# Fitting a minibinder to an acidic surface with hydrophobic patches

How do you cover exposed hydrophobic side chains when they lie among charged ones? Burying a leucine is usually rewarding, but taking water away from an aspartate is costly unless it finds another partner. That is the problem posed by our target, a PspA-associated domain-containing protein from Actinomycetota.

Here is the target sequence, which may be a single domain: MIVRIMGEGQWRLADEKLEELNAVDTDLEKAVSAGDEDGFRTAFAALLTFVRSGERVPDDELHDSDAILPPGDSSLAEMRELISGDGLIAG

And here is our starting minibinder, 88 residues long: SSLFALQDKGKKVLVKLIEAVNIPLIKKAGVSPAEALALEKEQFRKVKSGTFDESDVKSLEKLLKDYGIVSEEFEKRKKAALEFLKKR

Modelled complex:
Amino acid sequence: MIVRIMGEGQWRLADEKLEELNAVDTDLEKAVSAGDEDGFRTAFAALLTFVRSGERVPDDELHDSDAILPPGDSSLAEMRELISGDGLIAG
Amino acid sequence: SSLFALQDKGKKVLVKLIEAVNIPLIKKAGVSPAEALALEKEQFRKVKSGTFDESDVKSLEKLLKDYGIVSEEFEKRKKAALEFLKKR
């Protein structure tokens, strides 16, 4: 599975990691929906750390991303806009 | 499927176009990573907000052209992006 962090790069994750990745993403969505700043910071940091633990895809290889994450410096407010129906790229 | 993954096929087409731009800018044109990352972030936010249009496609095309970059992959993704934008 190829995951891009917008503005940072791409990582390859083993497909067996998908369930774990989805669990962390669910925690993130809950925190953002609740306006929980501390929960957001914890969940987003965990999600990014999990993705960054994968194999970095070289910059000279163009691979379609299976998943797109917003930039690592995204705020809670920016994430709320991404989750809104008008701004979300649905998975 | 809740990873902010691209499920909207049209918006996915636009993000794929953006992906085809930044790699050759960094590798072939020697654009600083900071500048290329700033462009990538800006373009992604436009896609998410729905303000990415044909003028943005033309600006990306001009940018590659100005650096002398010829990319068959960019041209392919440009065609798909323009088709999506005409139907939006």

Every structure and outcome that follows is a computational prediction, with no assay behind it. We build each candidate on the running best and compare the two, beginning with the starting design. Mutations are always in the binder.

## Phe4Asp + Glu40Asp + Arg45Phe

Phe4, in the opening loop, grazes target Asp25, Ile68 and Ile89. On helix 2, Glu40 forms a salt bridge with target Arg4 and contacts Met6 and Gly7, while Arg45 pairs with target Glu78.

Once these mutations are made, the binder is predicted to grip more loosely than the running best does. No reliable bound arrangement emerges, so we cannot read new contacts or blame any one mutation. We keep the start.

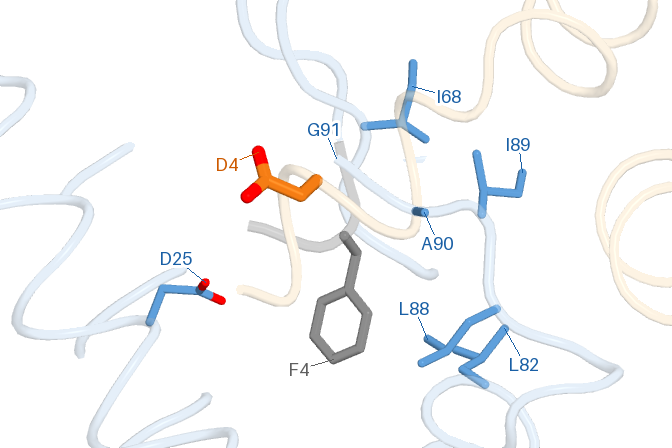
Phe4Asp, overlaid on the earlier pose near target Asp25, Ile68 and Ile89, with the old side chain gray, the new one orange and target residues blue. In every panel, a dashed line is a polar contact in that particular model; the text follows the consensus of the predictions, so the two can differ.

## Leu6Asp

Leu6, in the same loop, only brushes target Ile68 and Ile89. Leu6Asp is computed to be neutral for binding. The aspartate finds no lasting partner, and the leucine probably had little to lose. We leave it behind.

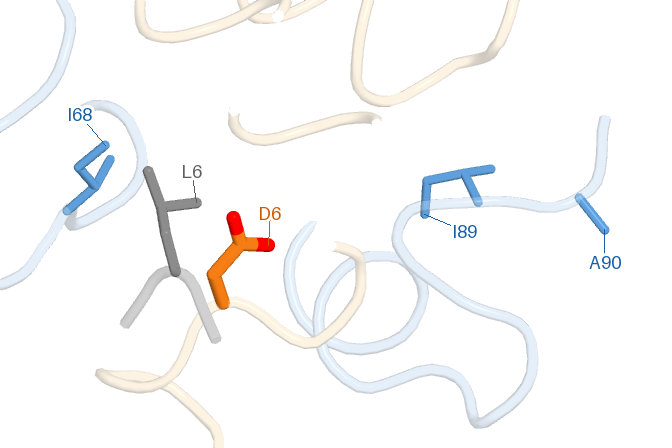
Leu6Asp beside target Ile68, Ile89 and Ala90.

## Lys48Ala

Lys48, on helix 2, rests against target Leu82. Predicted binding strength for the Lys48Ala variant is far higher than for the running best.

Alanine still touches Leu82, but the whole binder shifts. Its Phe4 backbone now hydrogen-bonds to target Asp25, its Lys16 to the backbone of target Ser65, and its Ile18 meets target Met6. In exchange, Glu19 loses its salt bridge to target Arg4, and Glu73 leaves target Leu62. Removing a long, charged side chain beside a leucine plausibly lets the binder settle better. This becomes the running best.

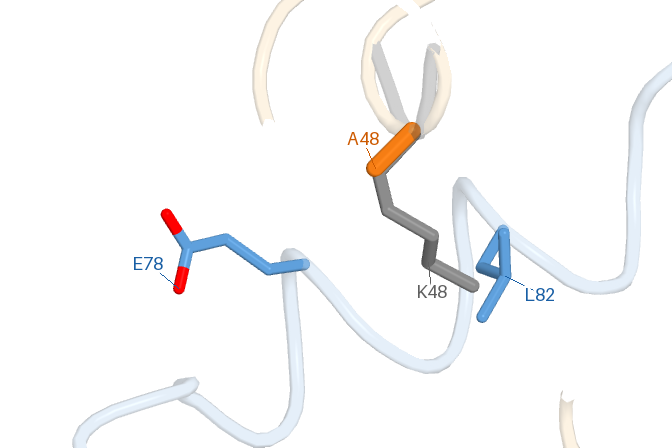
Lys48Ala near target Glu78 and Leu82, with the old binder overlaid on the new pose.

## Ala5Tyr

Ala5, in the opening loop, has no stable contact with the target. The predicted consequence of Ala5Tyr is preserved binding. Tyrosine makes none either, so its ring apparently goes unused. Alanine stays.

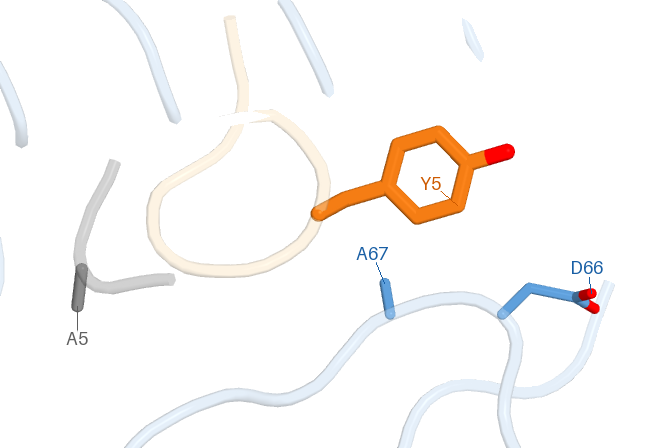
Ala5Tyr near target Asp66 and Ala67, with the old binder overlaid on the new pose.

## Lys41Arg

Lys41, on helix 2, lies against target Pro71 and pairs with Asp73. With arginine there, the binder is expected to grip about as tightly as the running best does.

Arginine keeps Pro71 and trades the salt bridge for packing and a backbone hydrogen bond at target Gly7. That looks like an even exchange, and we retain lysine.

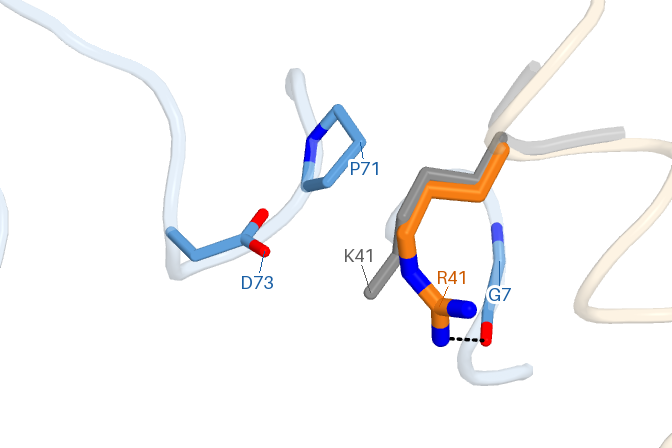
Lys41Arg with target Gly7, Pro71 and Asp73.

## Lys27Phe

Lys27, on helix 1, lies along target Asp60 and Leu62 and hydrogen-bonds to the latter's backbone. Lys27Phe is predicted to be strongly unfavorable for binding.

The ring keeps only the Asp60 contact, and binder Glu19 and Asn22 lose hydrogen bonds to target Gln10 and Arg4. This acidic loop probably suits a positive hydrogen-bond donor, a role phenylalanine cannot fill. Lysine stays.

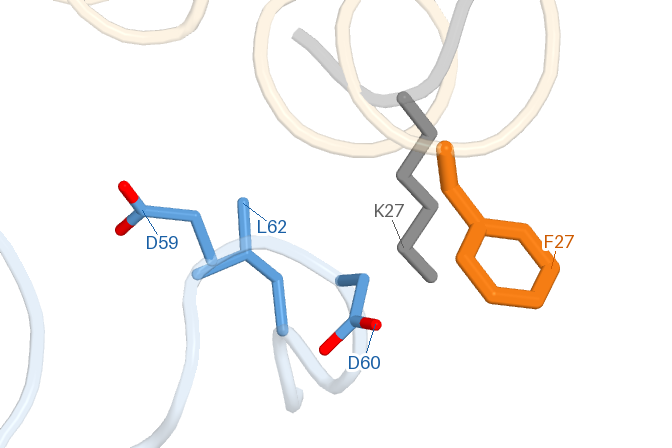
Lys27Phe beside target Asp59, Asp60 and Leu62.

## Lys12Phe

Now the same substitution earlier in helix 1, where Lys12 has no persistent target partner. Modelled binding strength for the Lys12Phe variant is higher than for the running best.

Phenylalanine reaches target Leu82. Nearby, binder Leu6 meets target Ile83, Gln7 meets target Ala67, and Lys11 pairs with target Glu81. The likely difference from position 27 is that this ring finds hydrophobic surface to cover. We carry it forward alongside Lys48Ala.

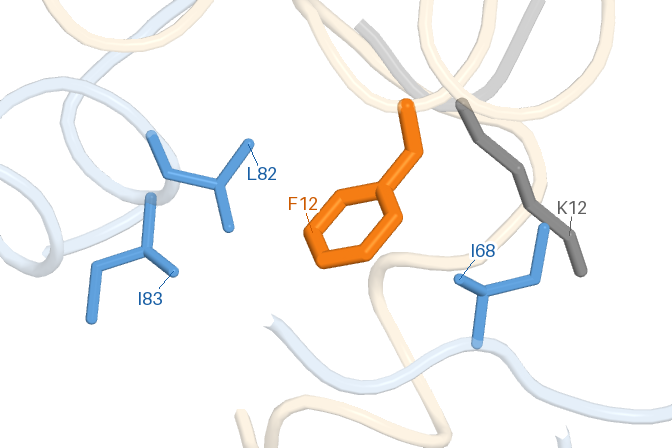
Lys12Phe with target Ile68, Leu82 and Ile83.

## Lys41Ala

Lys41 still touches target Pro71 and bridges to Asp73. The computed consequence of trimming it to alanine is preserved binding.

Both contacts vanish, while binder Arg77 regains a salt bridge with target Asp64. The lysine's charge pair may be worth little, as is common where water competes. The running best stands.

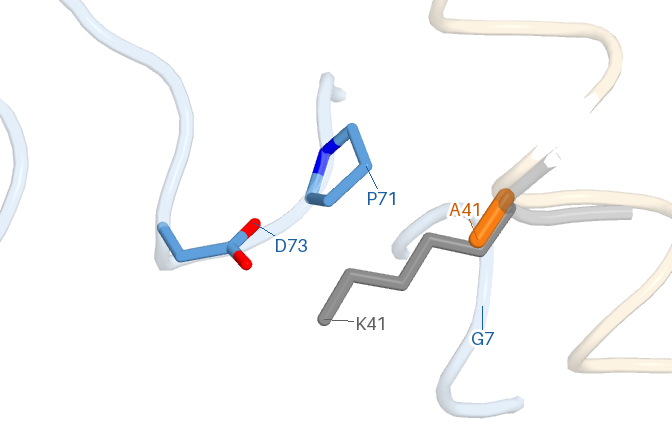
Lys41Ala near target Gly7, Pro71 and Asp73.

## Gln7Ala

Gln7, in the opening loop, sits against target Ala67 and Ile68 and hydrogen-bonds to the Ile68 backbone. Once Gln7Ala is made, the predicted grip is about as tight as before.

Alanine merely skims target Asp66 and Ala67. Binder Lys16 and Arg77 gain salt bridges to target Asp64, which may compensate. We keep glutamine.

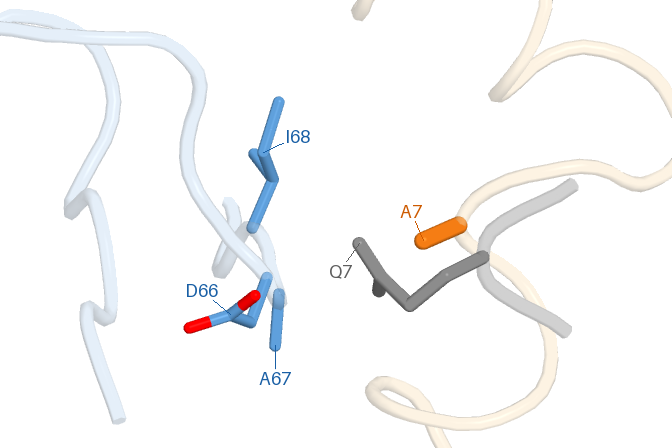
Gln7Ala beside target Asp66, Ala67 and Ile68.

## Leu3Val

Leu3, also in that loop, touches target Leu28, Leu69 and Met79, and its backbone hydrogen-bonds to target Asp25. Leu3Val is predicted to be neutral for binding.

Valine touches only Asp25 but preserves the backbone bond, suggesting that leucine's extra reach is dispensable. We do not adopt it.

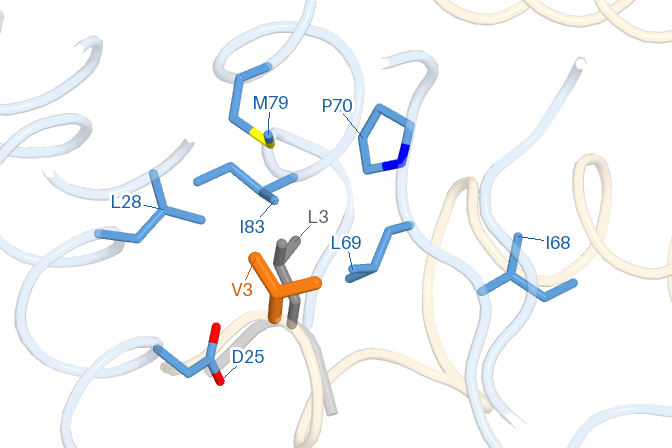
Leu3Val among target Asp25, Leu28, Leu69 and Met79.

## Leu6Ile + Gln7Leu + Ile26Asn

Leu6 now contacts target Ile83 and Leu88, Gln7 holds target Ala67 and Ile68, and Ile26, on helix 1, leans on target Asp59 and Leu62. Computed binding strength for this variant is far lower than for the running best.

Both new loop residues disengage, Asn26 keeps only Leu62, and binder Ser2, Leu3 and Phe4 lose contacts too. A loosened opening loop could be responsible, as could a polar amide against target Leu62, but this candidate cannot separate them. We discard it.

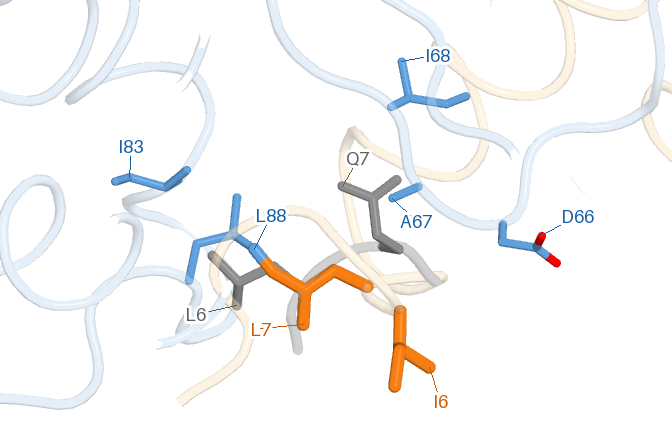
Gln7Leu + Leu6Ile near target Ala67, Ile68, Ile83 and Leu88.

## Val15Leu + Leu37Asn + Lys41Arg

Val15, on helix 1, touches target Met6 and Ile68. On helix 2, Leu37 covers target Gly7 and Glu8, and Lys41 contacts target Pro71 and Asp73. The predicted consequence of these mutations is strengthened binding.

Leu15 keeps valine's partners, Asn37 touches Gly7, and Arg41 hydrogen-bonds to that glycine's backbone. Binder Glu19 also recovers its salt bridge with target Arg4. Leucine may fill the space better, and asparagine may suit the exposed turn. Lys41Arg alone was neutral earlier, but we cannot assign the credit here. All three enter the running best.

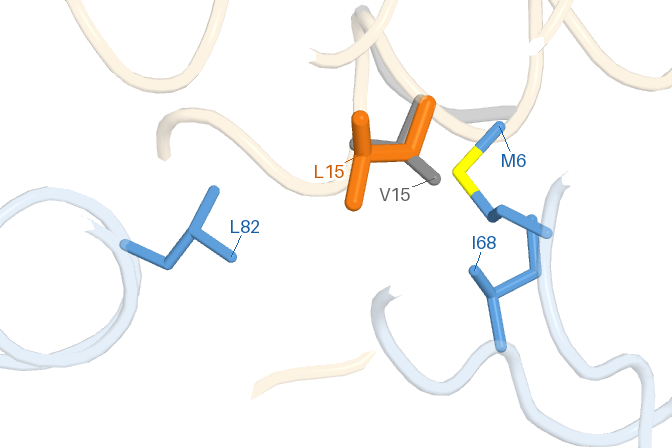
Val15Leu with target Met6, Ile68 and Leu82.

## Leu6Glu + Lys11Leu + Lys16Arg

Leu6 touches target Ile83. On helix 1, Lys11 pairs with target Glu81, and Lys16 engages target Asp64, Ser65 and Ile68. With these mutations, the binder is expected to hold on about as tightly as the running best.

Glu6 loses contact, while Leu11 lies against target Glu81, Leu82 and Gly85. Arg16 gives up the Asp64 salt bridge and hydrogen-bonds to target Ser65 and Asp66. New packing and hydrogen bonds may offset the lost charge pairs. None is carried forward.

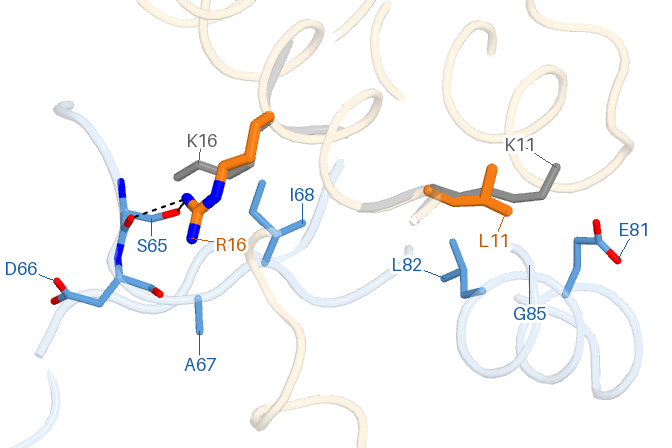
Lys16Arg + Lys11Leu near target Ser65, Asp66, Glu81 and Leu82.

## Gln7Glu

Gln7 still contacts target Ala67 and Ile68. Gln7Glu is modelled as neutral for binding.

Glutamate makes no lasting contact, and the opening loop loses some others, though binder Phe4 gains target Leu47. As with alanine, glutamine's contacts appear expendable. The running best is unchanged.

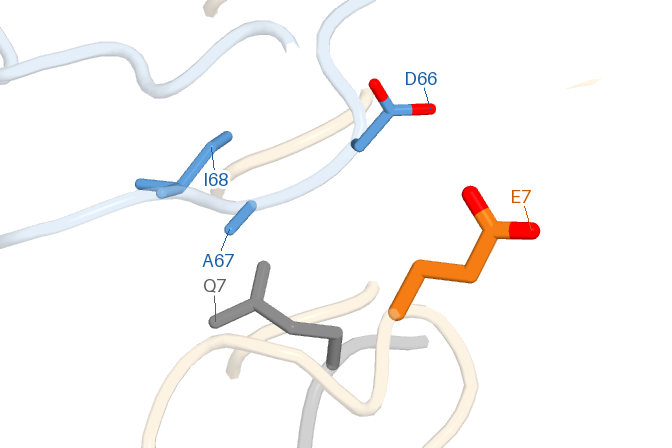
Gln7Glu beside target Asp66, Ala67 and Ile68.

## Gln7Arg + Glu40Tyr + Phe44Tyr

Gln7 has those same partners. Glu40 bridges to target Arg4 and contacts Met6 and Gly7, and Phe44, a turn along helix 2, nestles among target Met6, Pro70, Pro71 and Leu82. The combination is predicted to be strongly unfavorable for binding.

Arg7 touches target Asp66 and Ala67. Tyr40 rests on Arg4 and Met6 without glutamate's polar bonds, and Tyr44 loses Pro70. Bulk at position 40, or a hydroxyl in hydrophobic surroundings at 44, could explain it, though neither is tested alone. We set this candidate aside.

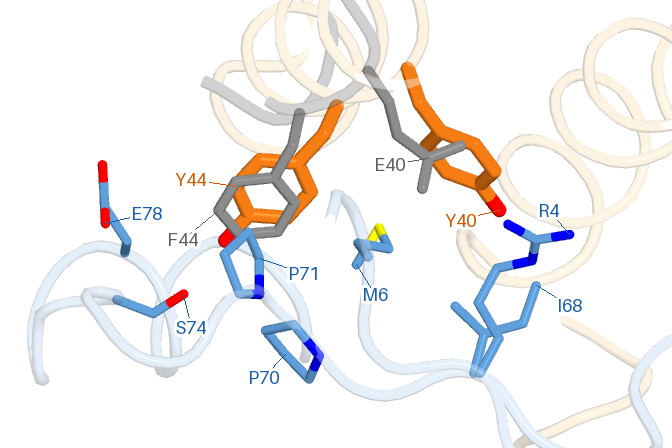
Phe44Tyr + Glu40Tyr among target Arg4, Met6, Pro70 and Pro71.

## Gln7Arg + Asn37Asp + Glu40Ser

Gln7 and Glu40 begin as just described, and Asn37 touches target Gly7. Predicted binding strength for this variant is level with the running best.

Arg7 has no stable partner, Asp37 stays on Gly7, and Ser40 just grazes target Met6 and Gly7. Notice that the salt bridge from position 40 is gone again. Its loss alone therefore seems unlikely to explain the previous candidate, which points toward the tyrosines themselves. We keep the running best.

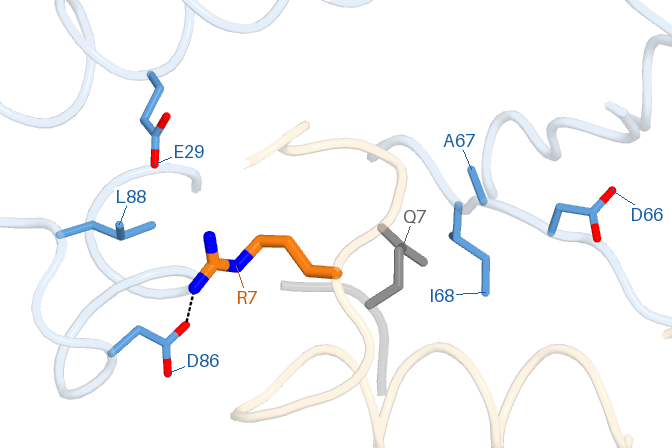
Gln7Arg near target Asp66, Ala67 and Ile68.

## Lys12Phe + Val15Leu + Leu37Asn + Lys41Arg + Lys48Ala

These mutations define the best design in the series, predicted to bind far better than the start.

Its sequence is: SSLFALQDKGKFVLLKLIEAVNIPLIKKAGVSPAEANALEREQFRKVASGTFDESDVKSLEKLLKDYGIVSEEFEKRKKAALEFLKKR

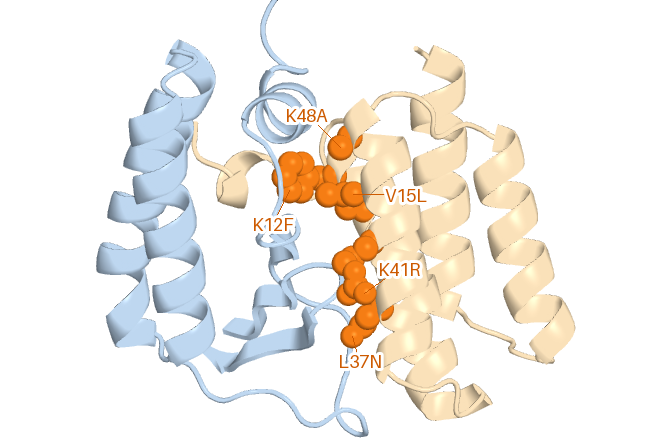
The final complex, with the target pale blue, the binder pale orange and side chains that differ from the start as orange spheres.

So what does this target want? The predictions favor a hydrophobic center, with binder Phe12, Leu15, Ile18 and Phe44 covering the patch formed by target Met6, Ile68, Pro70 and Leu82. Beside it, they strongly favor a small alanine over lysine at position 48.

Around that center they favor polar partners: binder Glu19 and Asn22 for target Arg4, binder Lys16 and Arg77 for target Asp64, and binder Lys27 for the backbone of target Leu62, whose side chain meets binder Ile23 and Ile26. The binder's opening loop holds target Asp25 largely through its backbone, and positions 3, 5, 7 and 41 tolerate the single mutations tried.

The predictions argue against phenylalanine at 27 and, with the individual causes unresolved, against the combinations containing tyrosines at 40 and 44 or asparagine at 26. They favor adding hydrophobic bulk where it reaches hydrophobic surface, while keeping positive hydrogen-bond donors along the target's acidic loop.